# Editing a nanobody against BlaI

The starting design is a 126-residue nanobody that sits against helices and adjoining loops of BlaI, a transcriptional regulator from Actinomycetota. Nothing here was measured: all structures and effects on binding are computed.

Target sequence: MFGDLEQAVMDVLWASPTAMSVRDVQAALANDRELAYTTVMTVMDRLAKKGQVTRELDGRAWQYRPSRTWVQMVANEIVGILSNGTPEQARAVLEAVHERVG

Starting nanobody: EVQLVESGGGLVQPGGSLRLSCAASGRTSSIFIMAWFRQAPGQEREFVAGIVVSVSYTLYADSVRGRFTNSRDNSKNTLYLQMNSLRAEDTAVYYCAAHVYRGNNYMDNESNYDYWGQGTLVTVSS

Backbone model:
């Protein structure tokens, strides 16, 4: 599952109707916590390397959105559902799913 | 199940202010997004403002940006809409809505919302 800051970034990106730059995400999180630009950038880069987000260059800034591959879209839906429980509950569900998907 | 109850509507003069409340009850820990929509007579329901509960990220419709402020009291599971500089075109029934579960669910898309309140009428008239 995501770390605390990764989850916060994904929550913003999942809810946004448009792609967002690092600065846009930084601004979106500012009401809850003050984060350095480079901290947000590092987390967004990590999410991109994990395949959780994609990015496109628009003018002078990278614009990020949740990944739209079929696998990633379905995985994001599942993660959303599991985020309503504890990490232990999520792990147990995933184990149960794995046992059924043989 | 989530239940939503709006309050705070009424009659107000142009330029005036109102504060709407939406009290959430039931399985409120599952709420991902709360939002306000409004519907004027003869119009389609439209997005006004939304908030991502976990991080307080707020999105506003262009027509209300700068005049309306969305906020939430986590301890009371209550969403507020502070409406300032009200105009006649703000007259509408205002609905609170909630979307549960994380995922690719855009804040301004009405079809994503699972739970709706009954609405509260705001009338802006001289």

Numbering runs sequentially along each chain, not by an antibody scheme. In the binder's CDR1, F32 rests on target D11 and W14. In CDR2, S54 hydrogen-bonds to target D11, V55 meets target A8 and L29, and Y57 covers target V12 and A28. In CDR3, R102 forms a salt bridge with target D11, while residues 105 to 108 follow the target from W14 to P17.

Each variant is made from, and compared with, the best design so far, called the reference.

## Variant 1

Problem: Does Y to P at position 106 raise, lower or preserve binding?

Solution: It raises predicted binding greatly, and this becomes the reference. Tyrosine lies against target S16 and P17, whereas proline keeps only P17. Contacts alone do not explain the gain; proline's ring may hold CDR3 in a suitable shape.

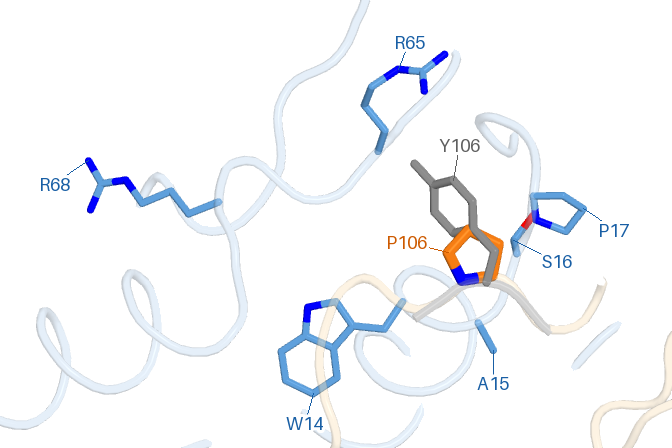
Y (gray) to P (orange) at position 106, with target residues including S16 and P17 in blue. Each close-up shows one of several predicted models, with close polar atoms joined by dashes; the text counts only contacts that most of the models share.

## Variant 2

Problem: Is D to N at position 108 best sorted as stronger, weaker or no change?

Solution: No real change is predicted, so the reference stays. Both side chains rest on target P17, a contact that apparently needs no charge.

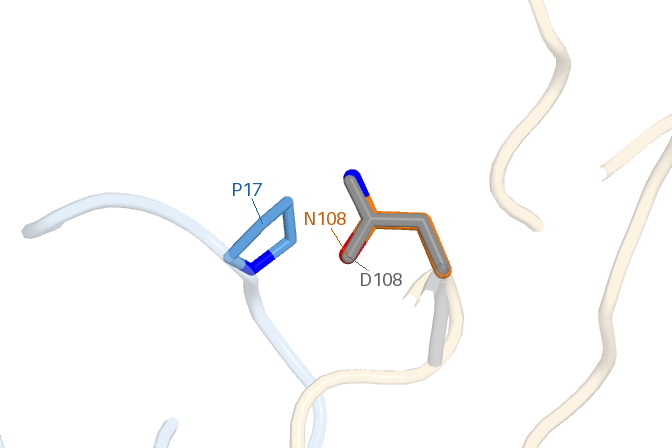
D to N at position 108 beside target P17, with the old binder overlaid on the new pose.

## Variant 3

Problem: What's the likely effect of P to Y at position 106 with M to Y at 107?

Solution: A predicted loss. Position 107 gives up its backbone hydrogen bond to target A15 and meets target P17, which binder L59 and D108 leave. Removing the helpful proline could also account for the decline.

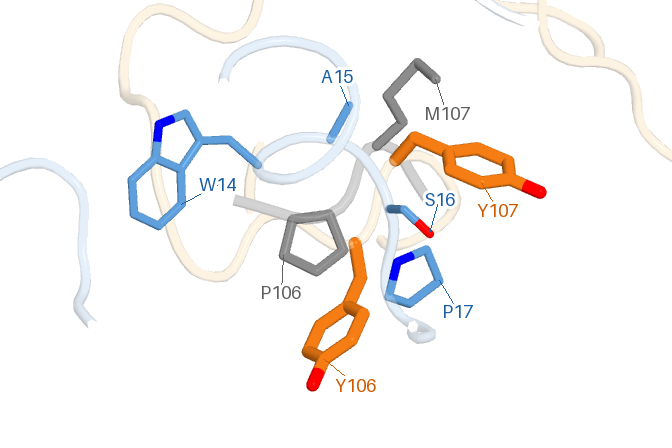
Tyrosines introduced at 106 and 107, along target W14 to P17.

## Variant 4

Problem: Weaker or stronger: R to M at position 102, G to Q at 103 and N to L at 104?

Solution: Much weaker by prediction, with no reliable pose. In the reference, these residues meet target D11, W14 and P66. Methionine cannot keep the salt bridge to D11, and replacing glycine may strain the loop, but neither cause is isolated.

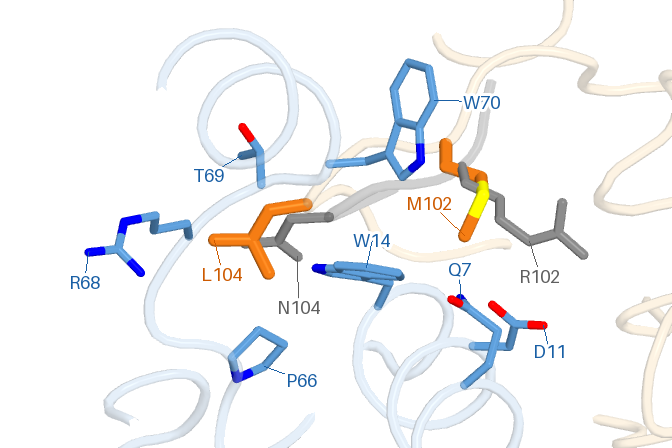
R to M at 102 and N to L at 104, near target D11, W14 and P66.

## Variant 5

Problem: Do N to H at position 105, P to Y at 106 and D to G at 114 raise, lower or preserve binding?

Solution: They lower predicted binding. H105 keeps the backbone bond to target W14, and position 114 has no lasting contact either way. Tyrosine's return against target S16 and P17, at proline's expense, is the likeliest cause.

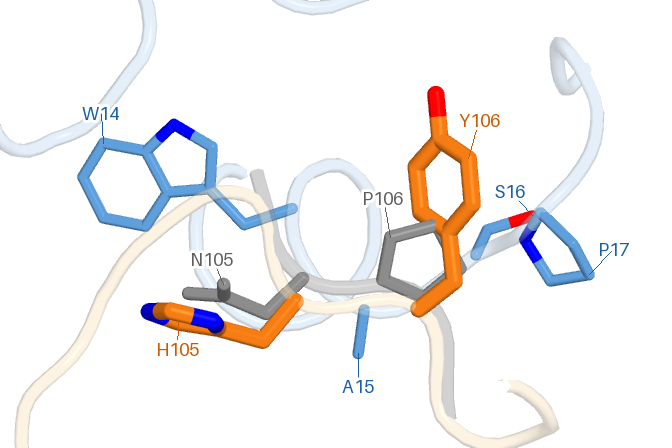
N to H at 105 and P to Y at 106, along target W14 to P17.

## Variant 6

Problem: Stronger, weaker or no change: where do V to Y at position 52, S to N at 56 and Y to V at 57 belong?

Solution: A far weaker predicted binder, whose placement is uncertain. Valine probably cannot span target V12 and A28 as Y57 does, and tyrosine may crowd the spot where V52 grazes target D11 and A15.

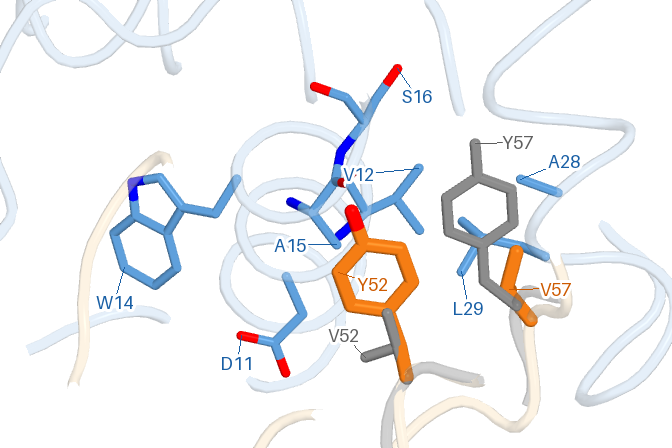
Y to V at 57 and V to Y at 52, overlaid on the earlier pose near target V12, A15 and A28.

## Variant 7

Problem: What should N to G at position 105 do?

Solution: Little to predicted binding, so the reference stands. The backbone bond to target W14 gives way to light contact with W14 and A15, and binder F32 also leaves W14. That bond appears dispensable.

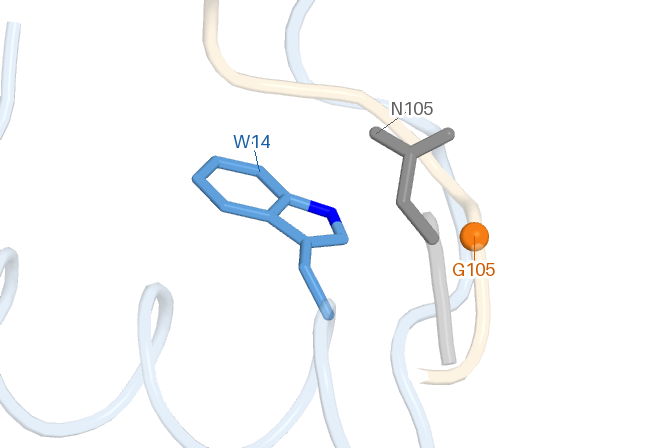
N to G at position 105, beside target W14.

## Variant 8

Problem: Weaker or stronger: N to S at position 104, N to L at 105 and D to F at 108?

Solution: Much weaker in the model, which finds no convincing pose. The original residues meet target P66, W14 and P17, respectively. Two new hydrophobic side chains may disturb this polar stretch of CDR3.

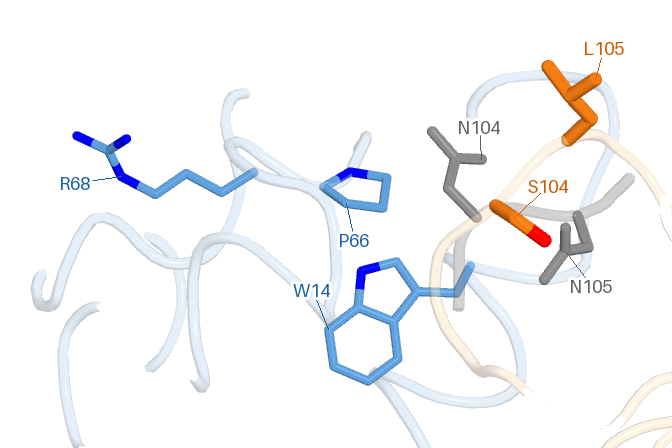
N to S at 104 and N to L at 105, near target W14, P66 and R68.

## Variant 9

Problem: Does Y to R at position 57 raise, lower or preserve binding?

Solution: It lowers predicted binding. Arginine keeps target A28 but loses V12, and new contacts from neighboring residues to target N31 and D32 do not compensate. This nonpolar patch seems to prefer an aromatic ring to a charge.

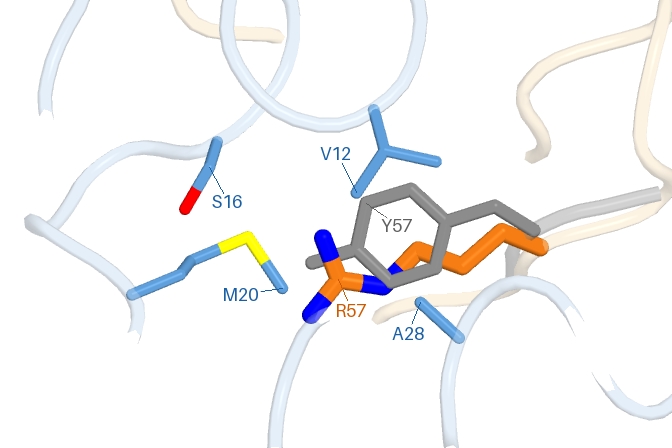
Y to R at position 57, near target V12 and A28.

## Variant 10

Problem: Do Y to W at position 57 and R to P at 102 make a stronger, weaker or unchanged binder?

Solution: About unchanged by prediction, so neither is kept. Tryptophan retains target V12 and A28 and adds A15, S16 and M20. Proline loses the salt bridge to target D11 but rests on W14 and W70. Broader packing may offset the lost charge pair.

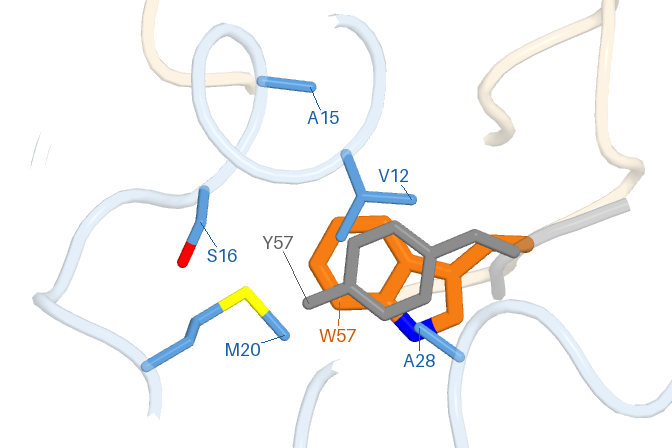
Y to W at position 57, among target V12, A15, S16, M20 and A28.

## Variant 11

Problem: What's the likely effect of N to S at position 104?

Solution: No real change is expected, and the reference holds. The residue trades target P66 for T69, while binder R102 gains target W70. Either small polar side chain seems acceptable.

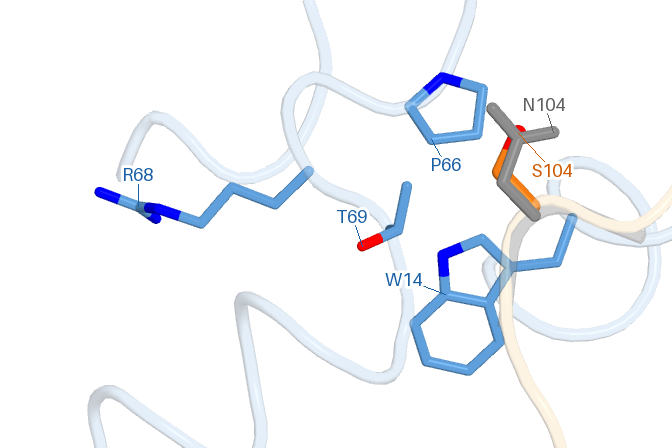
N to S at position 104, near target P66 and T69.

## Variant 12

Problem: Weaker or stronger: S to D at position 54, S to G at 56 and Y to D at 57?

Solution: Far weaker as computed, without a trustworthy pose. S54's hydrogen bond to target D11 would probably give way to repulsion, and aspartate is a poor substitute for a ring covering target V12 and A28.

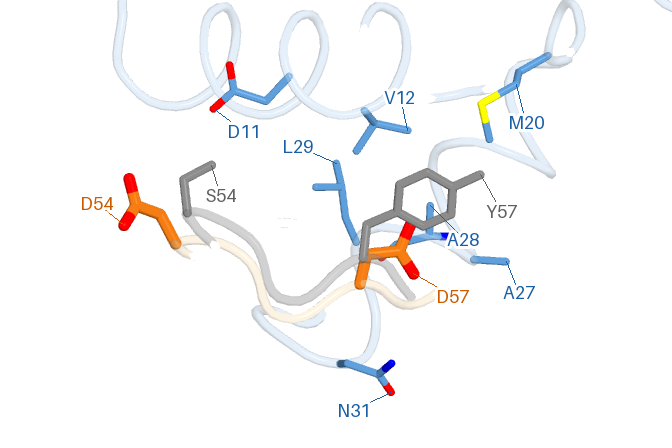
Aspartates introduced at 54 and 57, overlaid on the earlier pose near target D11, V12 and A28.

## Variant 13

Problem: Is binding raised, lowered or preserved by R to P at position 102, N to T at 104 and M to I at 107?

Solution: Sharply lowered, the model predicts. I107 keeps the backbone bond to target A15, and T104 moves to target W14 and T69. However, P102 forfeits the salt bridge, and binder F32, P102 and N105 all lose contacts with target W14. This time there is no W57 that might compensate.

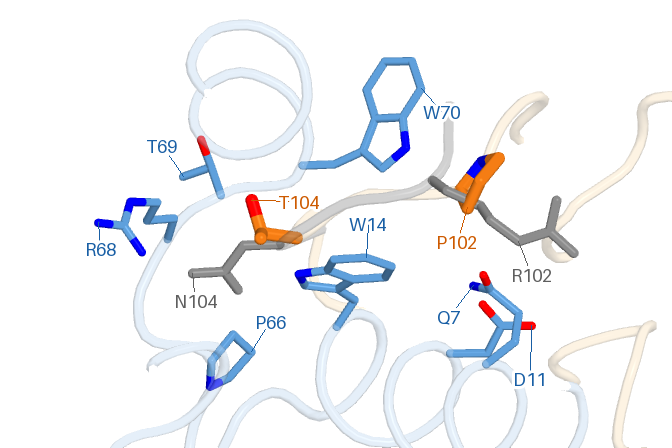
R to P at 102 and N to T at 104, near target D11, W14 and W70.

## Variant 14

Problem: What is likely to follow from R to N at position 102 and G to Q at 103?

Solution: A loss in predicted binding. Q103 reaches target W70, but N102 holds neither target D11 nor W14. Asparagine is uncharged and probably too short to replace arginine.

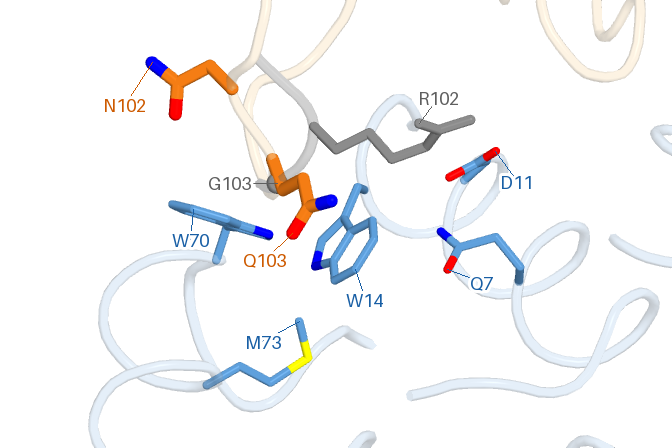
R to N at 102 and G to Q at 103, near target D11, W14 and W70.

## Variant 15

Problem: Weaker or stronger: F to W at position 32, T to I at 58 and N to G at 105?

Solution: Stronger by prediction, and all three enter the reference. Position 32 shifts from target D11 and W14 to W14 and A15, a plausible seat for a larger ring. I58 brushes target N31, to which binder S56 gains a backbone bond. G105 gives up its bond to target W14; since it made little difference alone, the gain probably involves the other edits.

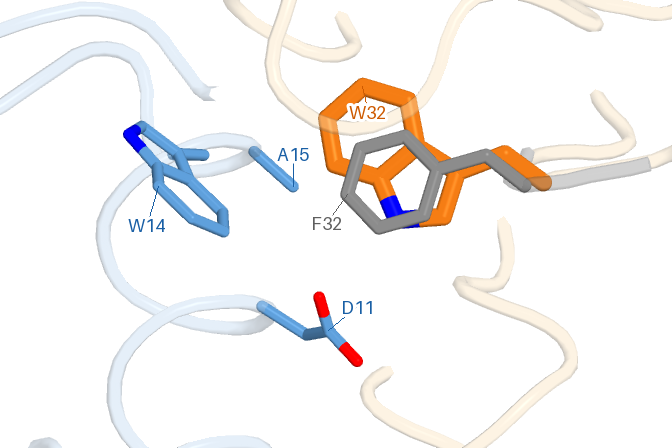
F to W at position 32, beside target D11, W14 and A15.

## Variant 16

Problem: Do H to N at position 99 and D to Q at 114 raise, lower or preserve binding?

Solution: They raise predicted binding, and both join the reference. Neither position steadily touches the target before or after, and binder S56 loses packing against target N31, so the contacts leave this gain unexplained.

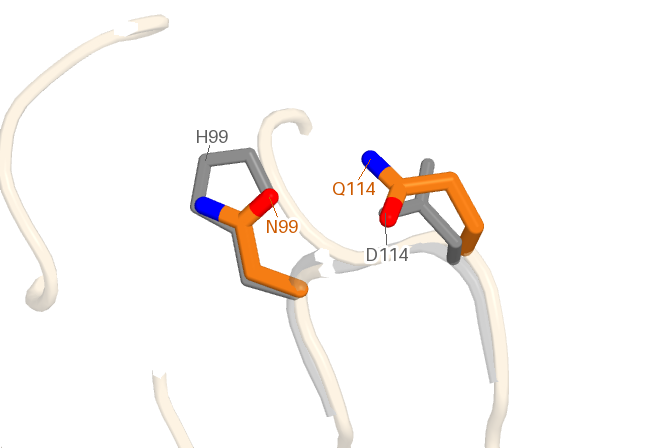
H to N at 99 and D to Q at 114, with no target residue close enough to show.

## Variant 17

Problem: Which bin fits V to Y at position 52 with V to D at 55: stronger, weaker or no change?

Solution: A much weaker predicted binder, with no dependable placement. Aspartate puts charge where V55 meets nonpolar target A8 and L29, and tyrosine may again be too bulky near target D11 and A15.

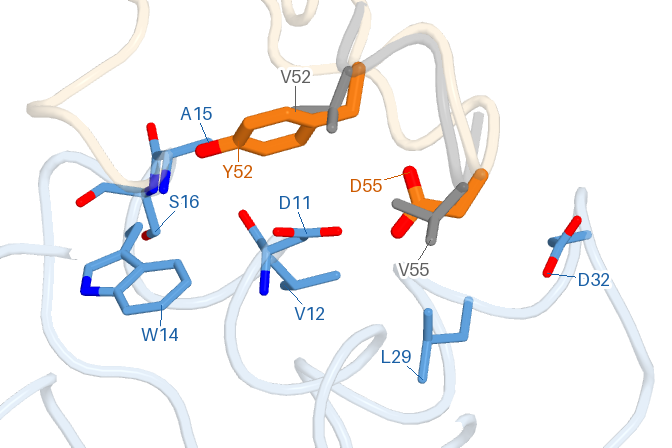
V to D at 55 and V to Y at 52, overlaid on the earlier pose near target D11, A15 and L29.

## Variant 18

Problem: What's the likely effect of V to I at position 52 with R to S at 102?

Solution: A large predicted loss. Serine hydrogen-bonds to target D11 but lacks arginine's salt bridge and its packing against target Q7 and W70. I52 settles on target V12 and A15, while binder Y57 loses target A15 and S16. Either edit could contribute.

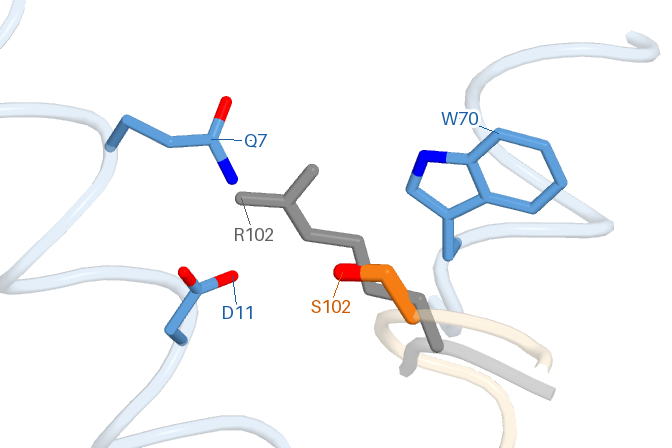
R to S at position 102, near target Q7, D11 and W70.

## Variant 19

Problem: Weaker or stronger: S to D at position 54, S to I at 56 and D to G at 108?

Solution: Weaker, as modelled. D54 replaces a hydrogen bond to target D11 with a nearby like charge, and G108 lets go of target P17. These changes seem to outweigh I56's added packing against target N31.

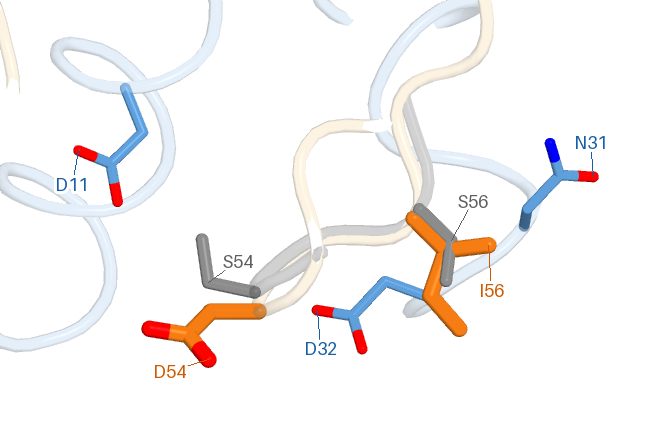
S to I at 56 and S to D at 54, near target D11, N31 and D32.

## What the predictions favor

The best design is variant 16, predicted to bind far better than the start, with a confidently modelled interface. It carries the new residues W32, I58, N99, G105, P106 and Q114.

Final sequence: EVQLVESGGGLVQPGGSLRLSCAASGRTSSIWIMAWFRQAPGQEREFVAGIVVSVSYILYADSVRGRFTNSRDNSKNTLYLQMNSLRAEDTAVYYCAANVYRGNGPMDNESNYQYWGQGTLVTVSS

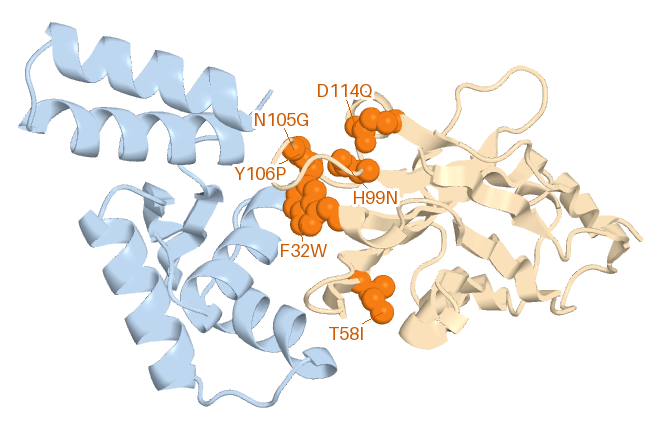
The final complex, with the target pale blue, the binder pale orange and changed side chains as orange spheres.

The predictions favor a binder that complements target D11 and covers the nonpolar surface around it. That means a long, positive arginine at 102, a neutral hydrogen-bonding serine at 54, a small hydrophobe at 55 facing target A8 and L29, and an aromatic ring at 57 over target V12 and A28. Proline at 106, against target P17, is the only gain traced to a single edit; beside it, M107 bonds through its backbone to target A15. Tryptophan at 32 appears to suit target W14 and A15, though it is tested only in combination.

The predictions tolerate conservative edits at 104 and 108, and glycine at 105. Mostly through combined edits, they argue against aspartate at 54, 55 or 57 and extra bulk at 52. They also disfavor arginine at 57 and the loss of R102, whose replacement breaks even only alongside tryptophan at 57.